# Side-chain swaps in an antibody against Enterocloster acyl carrier protein

The target was acyl carrier protein from Enterocloster: MRDNVFEKVADILRDVLDAPELPVTEDMTMEDVEDWDSVAQMTIMSALESEFKIELSLDKIVAMTSVRSIVDAVMNMKE

The starting antibody Fv, numbered sequentially along each chain, was: VH: QVQLVQSGAEVKKPGESVKVSCKASGYTFEFHEIHWVRQAPGQGLEWMGWILLLVDLTQYNEKFKGRVTITADKSTSTAYMELSSLRSEDTAVYYCARMRKSRAYWGQGTTVTVSS VL: DIQMTQSPSSLSASVGDRVTITCKASQNIGNNLAWYQQKPGKAPKLLISSASTLQSGVPSRFSGSGSGTDFTLTISSLQPEDFATYFCQQLLLLPTTFGQGTKVEIK

The predicted pose of the binder on its target:
């Protein structure tokens, strides 16, 4: 279910960004969180691949700049 | 509680190598970078390099030009820094740290003394 | 590499004094600056991030200001426990670099 994917994505973000109380919303982007830079993004993408057992292509990664786009990409790959 | 606990003091001779360990606890080890920073007696702090564990990426300060190697063991939540071809000017306290823009956590430091 | 230059190298002040320490970057670093406190034999302690954001548990007498190339750490009323060396750090580019430090001594 989408809600379960959202919560797992949110937990990864909180952990990688060292922000356990981050109020994650689907509209949240890299620009909204100071520690969510390109280095953190690399770790987030690898954590998503491991958590959901998926392989993210470069064109998908470039488009995954918001929580919504991340959740959408994961949902589409789980089939 | 995030903790970084380093290995004990070392005394080395010029030309030898030293390997300092940094055991992490209180967080998901592979989700966070580990930096290594040193401080010679009476001197400032000098960045040596870092490791991003999940992406298997290391970067080093060019000043050390191939003398430093940073590795990590996920199964023991331990990072390592090895400095080879030691010189007397490598005498310093060596720190491991998690450093982000908004937060930092430091190990207690490891004194390495290089003397003939 | 981005060079960080602190002023002064050391200072002596009395309890209750206002202390200012400056840090100058060799190029524009925006707000990518941290201030650390280090006491003898101890690891550095992060006081201020992003030039002006006070860390949790750090007394409100500490404040940071500036952006771009010129930054200031202020201790509004120096306390005996503030005897330490203070460092700035730029976090814009690797290698991350530190100022040479400012030793604050109680007169």

All structures and effects on binding came from computer predictions, not measurements.

## Heavy-chain L54A

The first variant shortened heavy-chain Leu54, which rested against the target's Ser46 and Ala47 from CDR-H2, to alanine. It ranked better, and the swap was kept.

Ala54 nestled against target Thr43 and hydrogen-bonded to Ser46 through its backbone, while heavy-chain Val55 lost touch with target Met42. The smaller side chain probably let the loop settle closer to the helix.

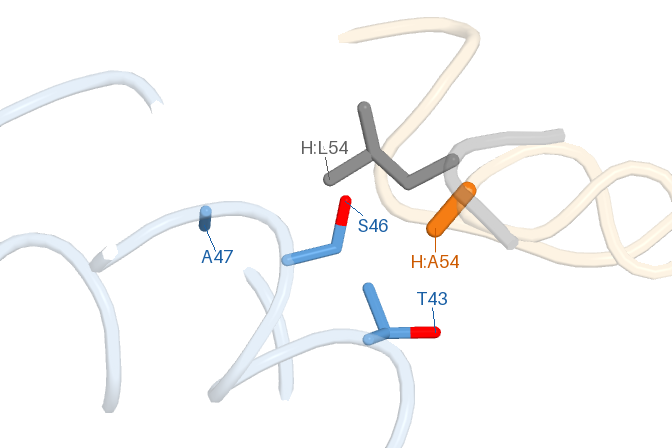
Heavy-chain L54A, with the old side chain in gray, the new one in orange, and target Thr43, Ser46 and Ala47 in blue. The close-ups each come from a single predicted structure, whose polar contacts are dashed; only those that persist from model to model count as bonds in the text.

## Heavy-chain E30L

In CDR-H1, heavy-chain Glu30 only grazed target Thr43. With leucine there, the variant ranked better and became the best design so far.

Leu30 touched Thr43 just as lightly, although heavy-chain Arg100 gained a packing contact with target Val16. The contacts offered no clear explanation, but shedding a negative charge may have suited this acidic target.

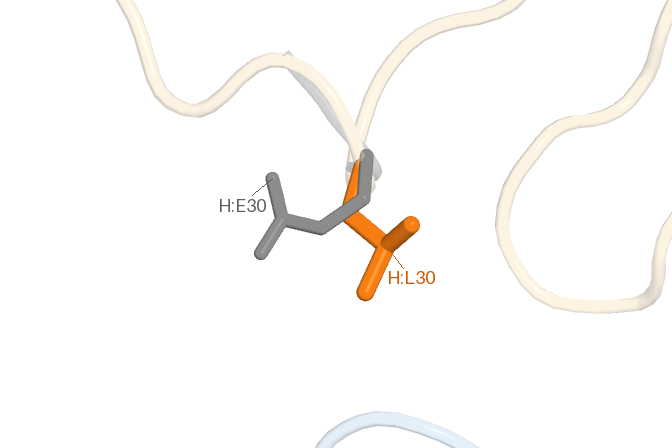
Heavy-chain E30L, with no target residue close enough to be drawn.

## Heavy-chain A54Y

Tyrosine next replaced heavy-chain Ala54, which touched target Thr43 and bonded to Ser46. This variant ranked far worse than the best design so far.

Tyr54 spread across target Thr43, Ser46, Ala47 and Ser50 and hydrogen-bonded to Ser50, but the backbone bond to Ser46 disappeared. A close backbone approach seemed to matter more than broad side-chain contact, and alanine stayed.

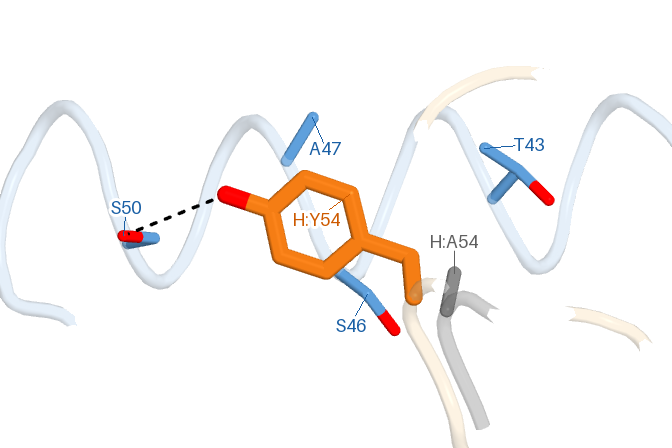
Heavy-chain A54Y beside target Thr43, Ser46, Ala47 and Ser50.

## Heavy-chain W50E

Heavy-chain Trp50, a CDR-H2 residue lying against target Val39, became glutamate. The ranking was about the same, so tryptophan remained.

Glu50 made no lasting target contact. Target Met42 traded heavy-chain Leu52 for Val55 as its partner, and heavy-chain Arg103 gained a salt bridge to target Asp18. Either these shifts compensated, or the tryptophan had contributed little.

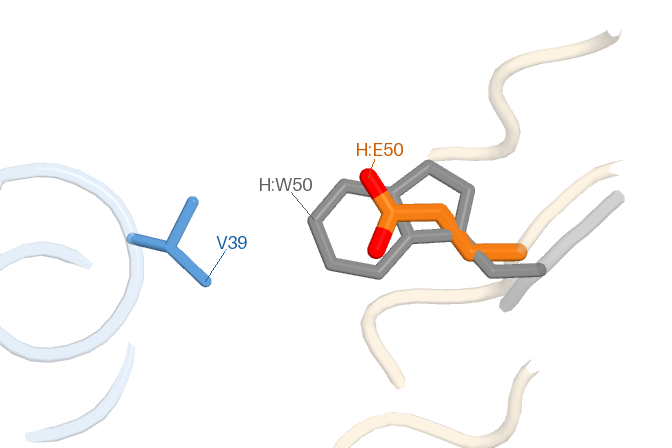
Heavy-chain W50E with target Val39.

## Heavy-chain Y105R

Heavy-chain Tyr105 in CDR-H3 just brushed target Asp18. Swapping it for arginine produced a variant that ranked worse and was dropped.

Despite the nearby acid, Arg105 found no steady partner, and heavy-chain Arg100 stopped pressing against target Val16. A complementary charge was apparently of little use without the geometry to pair it.

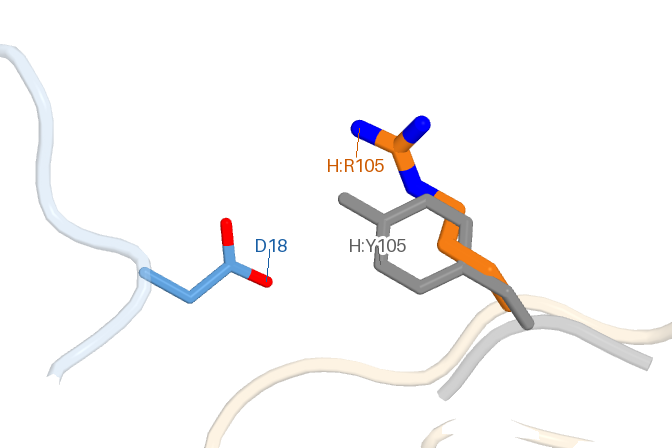
Heavy-chain Y105R near target Asp18.

## Heavy-chain S102T

Both the backbone and side chain of heavy-chain Ser102, in CDR-H3, hydrogen-bonded to target Asp35. Threonine left the ranking essentially unchanged and was not adopted.

Thr102 preserved those bonds and added contact with target Glu34 and Asp35. The shared hydrogen bonding probably did the useful work, with the extra methyl group merely tolerated.

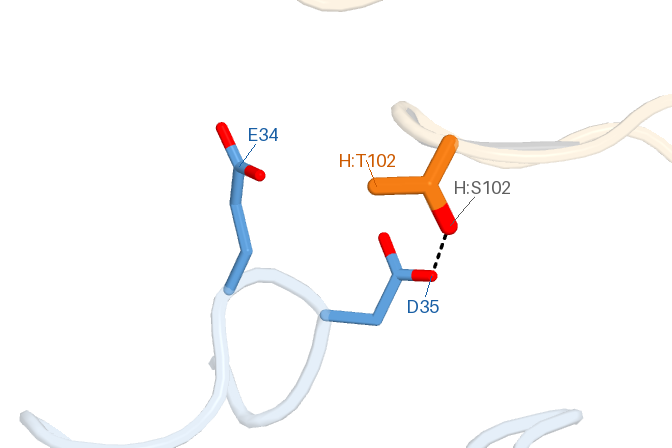
Heavy-chain S102T alongside target Glu34 and Asp35.

## Heavy-chain R103W

Next along CDR-H3, heavy-chain Arg103 leaned on target Asp18 and hydrogen-bonded to its backbone. A tryptophan here ranked far worse.

Trp103 still touched Asp18 but lacked the hydrogen bond. Among other shifts, heavy-chain Tyr105 gained a bond to Asp18 and heavy-chain His32 lost one to target Asp15. A rigid, neutral ring was likely a poor substitute for a flexible, positive side chain beside this acidic loop.

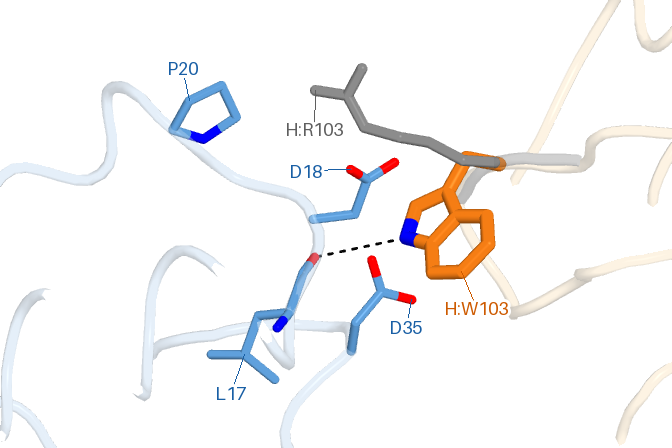
Heavy-chain R103W among target Leu17, Asp18, Pro20 and Asp35.

## Heavy-chain Y105M

This variant put methionine in place of heavy-chain Tyr105, at the fringe of target Asp18. It ranked worse.

Met105 had no consistent contact with the target, and the packing between heavy-chain Arg100 and target Val16 again lapsed. Since a neutral replacement also fell short, arginine's charge was unlikely to be the whole problem earlier.

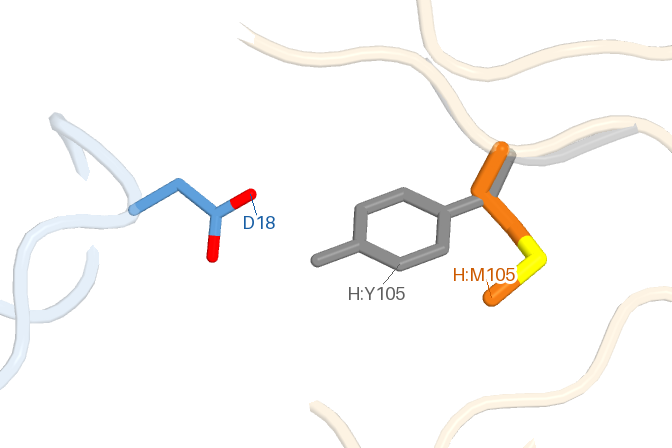
Heavy-chain Y105M with target Asp18.

## Heavy-chain Y105S

Serine offered a hydroxyl without a ring where heavy-chain Tyr105 skimmed target Asp18. The result ranked worse, leaving tyrosine in place.

Ser105 made no stable target contact. Heavy-chain Arg103 gained a salt bridge to Asp18, while heavy-chain His32 and Arg100 lost contacts. Tyrosine's faint touch hardly explained why every replacement suffered; perhaps its ring helped to shape CDR-H3.

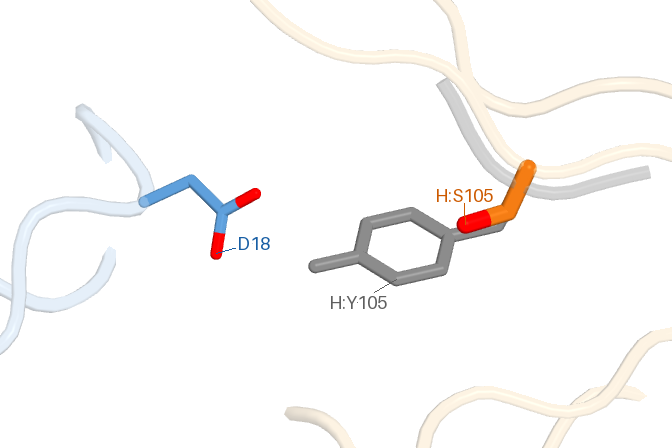
Heavy-chain Y105S next to target Asp18.

## Heavy-chain E33R

A swap to arginine reversed the charge of heavy-chain Glu33, a CDR-H1 residue in slight contact with target Val39. The variant ranked far worse.

Arg33 only grazed target Asp37 and Val39. Heavy-chain Trp50 and Leu52 both lost Val39, and Leu52 also lost target Met42, though heavy-chain Val55 and Arg100 picked up contacts. The long side chain may have pried apart the hydrophobic cluster around Val39.

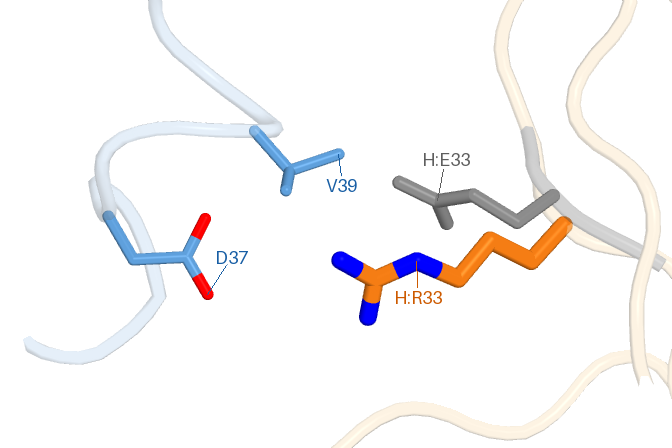
Heavy-chain E33R near target Asp37 and Val39.

## Heavy-chain R103I

Isoleucine took the place of heavy-chain Arg103, the hydrogen-bond donor to target Asp18's backbone. This ranked worse than the best design so far.

Like tryptophan, Ile103 lay against Asp18 without bonding to it. Both results suggested that arginine's polar, charged tip mattered, with isoleucine perhaps costing less because it was easier to accommodate.

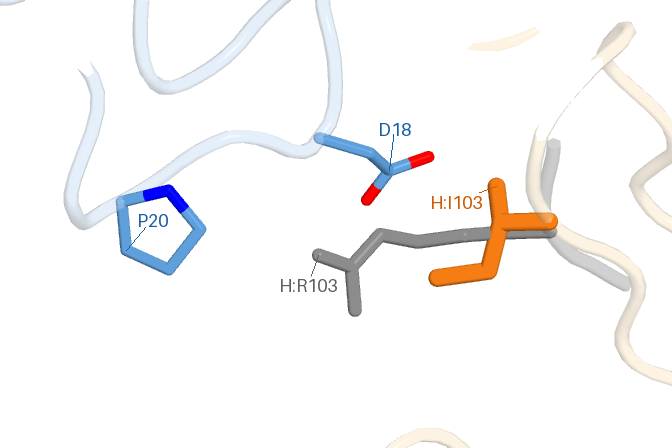
Heavy-chain R103I beside target Asp18 and Pro20.

## Light-chain S50D

In CDR-L2, light-chain Ser50 hydrogen-bonded to target Glu34. Changing it to aspartate made the design rank worse.

The bond vanished, and Asp50 placed its negative charge close to that of Glu34. Trading a hydrogen-bond donor for a repelling group was the likely cause.

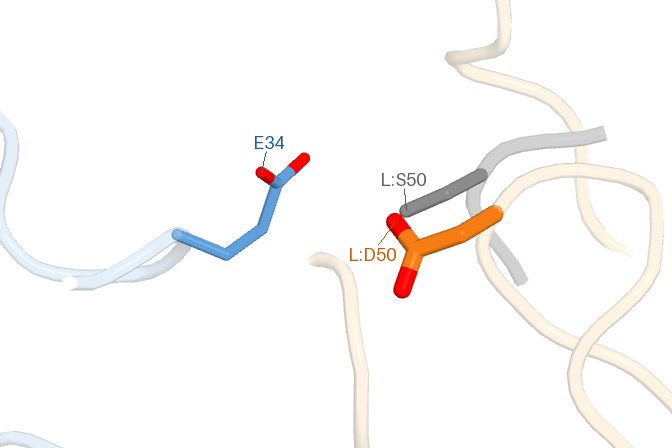
Light-chain S50D with target Glu34.

## Heavy-chain F31I

From CDR-H1, heavy-chain Phe31 spanned target Asp15, Val16, Thr43 and Ala47. When it became isoleucine, the variant ranked far worse.

Ile31 reached only Asp15 and Val16. Heavy-chain His32 lost contacts, and heavy-chain Arg100 shifted its bonding from target Val16 to Asp35 and Asp37. Hydrophobicity alone seemed insufficient: bridging both helical stretches probably required the ring's reach and flat shape.

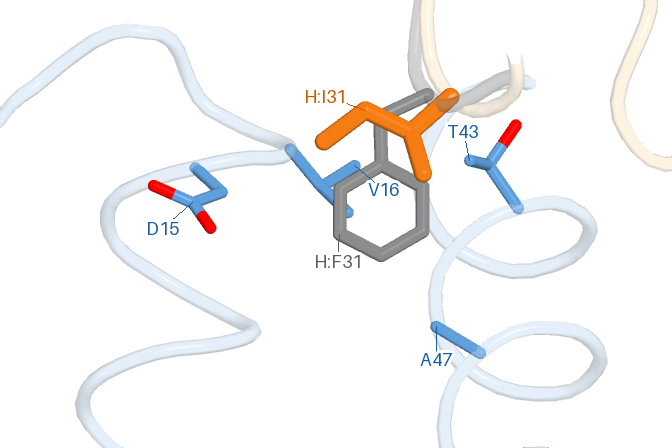
Heavy-chain F31I among target Asp15, Val16, Thr43 and Ala47.

## Heavy-chain L52Y

Heavy-chain Leu52, seated against target Val39 and Met42 in CDR-H2, was enlarged to tyrosine. That swap ranked far worse.

The prediction gave no reliable arrangement of the complex, so new contacts could not be read. The ring may simply have been too large for the space beside the helix.

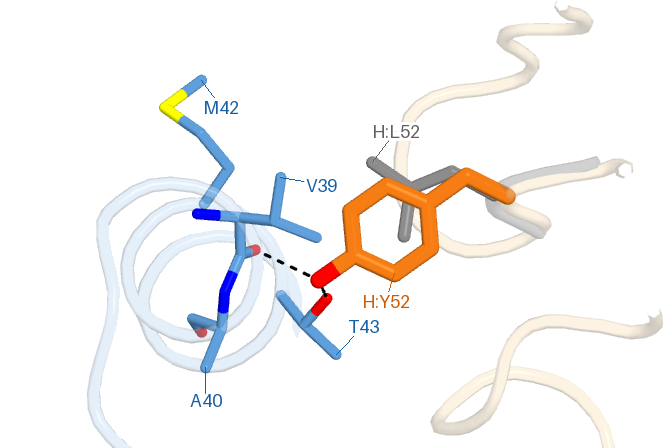
Heavy-chain L52Y with target Val39, Ala40, Met42 and Thr43.

## Heavy-chain L52I

Isoleucine kept the size of heavy-chain Leu52 but changed its branching beside target Val39 and Met42. The variant ranked better, and L52I joined L54A and E30L in the best design so far.

Ile52 touched only Val39, and heavy-chain Arg103 gained a salt bridge to target Asp18. Heavy-chain His32 lost its bond to the target Asp15 side chain, and heavy-chain Arg100 its packing with target Val16. These distant changes had also appeared in poorer variants, so a better local fit around Val39 was a plausible, though unproven, explanation.

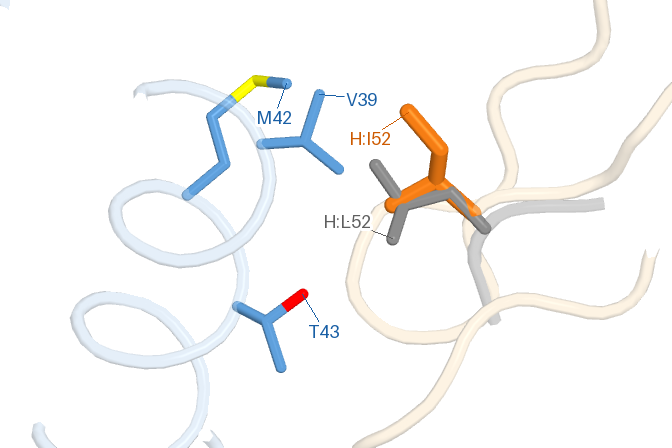
Heavy-chain L52I with target Val39, Met42 and Thr43.

## Heavy-chain R98G

Heavy-chain Arg98, at the base of CDR-H3, formed a salt bridge with target Asp18. With glycine in its place, the design ranked far worse.

No trustworthy model of the complex emerged. Glycine removed the charged side chain and may also have loosened the loop, effects this swap could not separate.

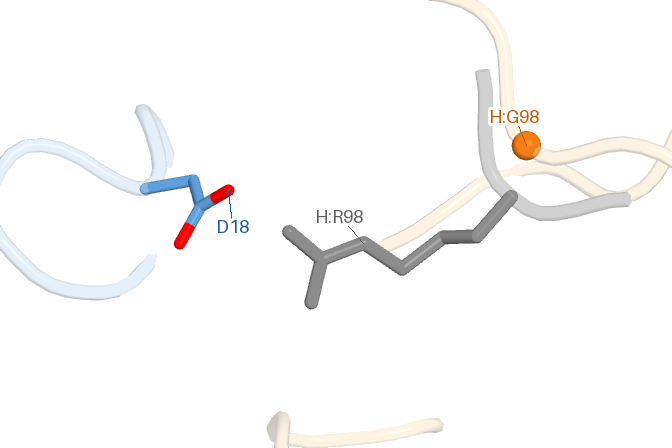
Heavy-chain R98G near target Asp18.

## The final design

The best design overall carried heavy-chain E30L, L52I and L54A. It ranked far better than the start, and its interface was predicted with confidence.

Its sequence was: VH: QVQLVQSGAEVKKPGESVKVSCKASGYTFLFHEIHWVRQAPGQGLEWMGWIILAVDLTQYNEKFKGRVTITADKSTSTAYMELSSLRSEDTAVYYCARMRKSRAYWGQGTTVTVSS VL: DIQMTQSPSSLSASVGDRVTITCKASQNIGNNLAWYQQKPGKAPKLLISSASTLQSGVPSRFSGSGSGTDFTLTISSLQPEDFATYFCQQLLLLPTTFGQGTKVEIK

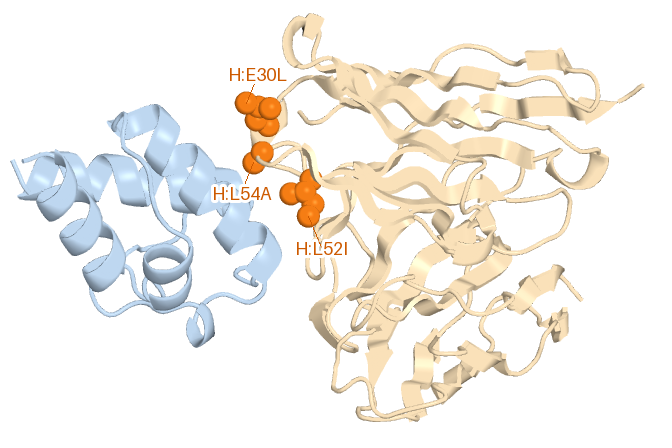
The final complex, with the target in pale blue, the binder in pale orange and the side chains that differ from the start as orange spheres.

## What this target wants from a binder

Along the target's helices, the predictions favored closely fitted nonpolar residues on the heavy chain: an aromatic Phe31 reaching from target Val16 to Ala47, a compact Ile52 against target Val39, and a small Ala54 whose backbone could bond to target Ser46. Leucine was preferred to glutamate at heavy-chain position 30, while position 50 tolerated a very different side chain.

At the acidic loops, they favored positive charges and hydrogen-bond donors: heavy-chain Arg98 and Arg103 for target Asp18, serine or threonine at heavy-chain 102 for target Asp35, and light-chain Ser50 for target Glu34.

The predictions argued against bulky rings at heavy-chain 52, 54 and 103, an acid facing target Glu34, and replacing heavy-chain Tyr105. Even on this acidic target, arginine ranked poorly at heavy-chain 33 and 105, suggesting that a positive charge needs both room and a well-placed partner.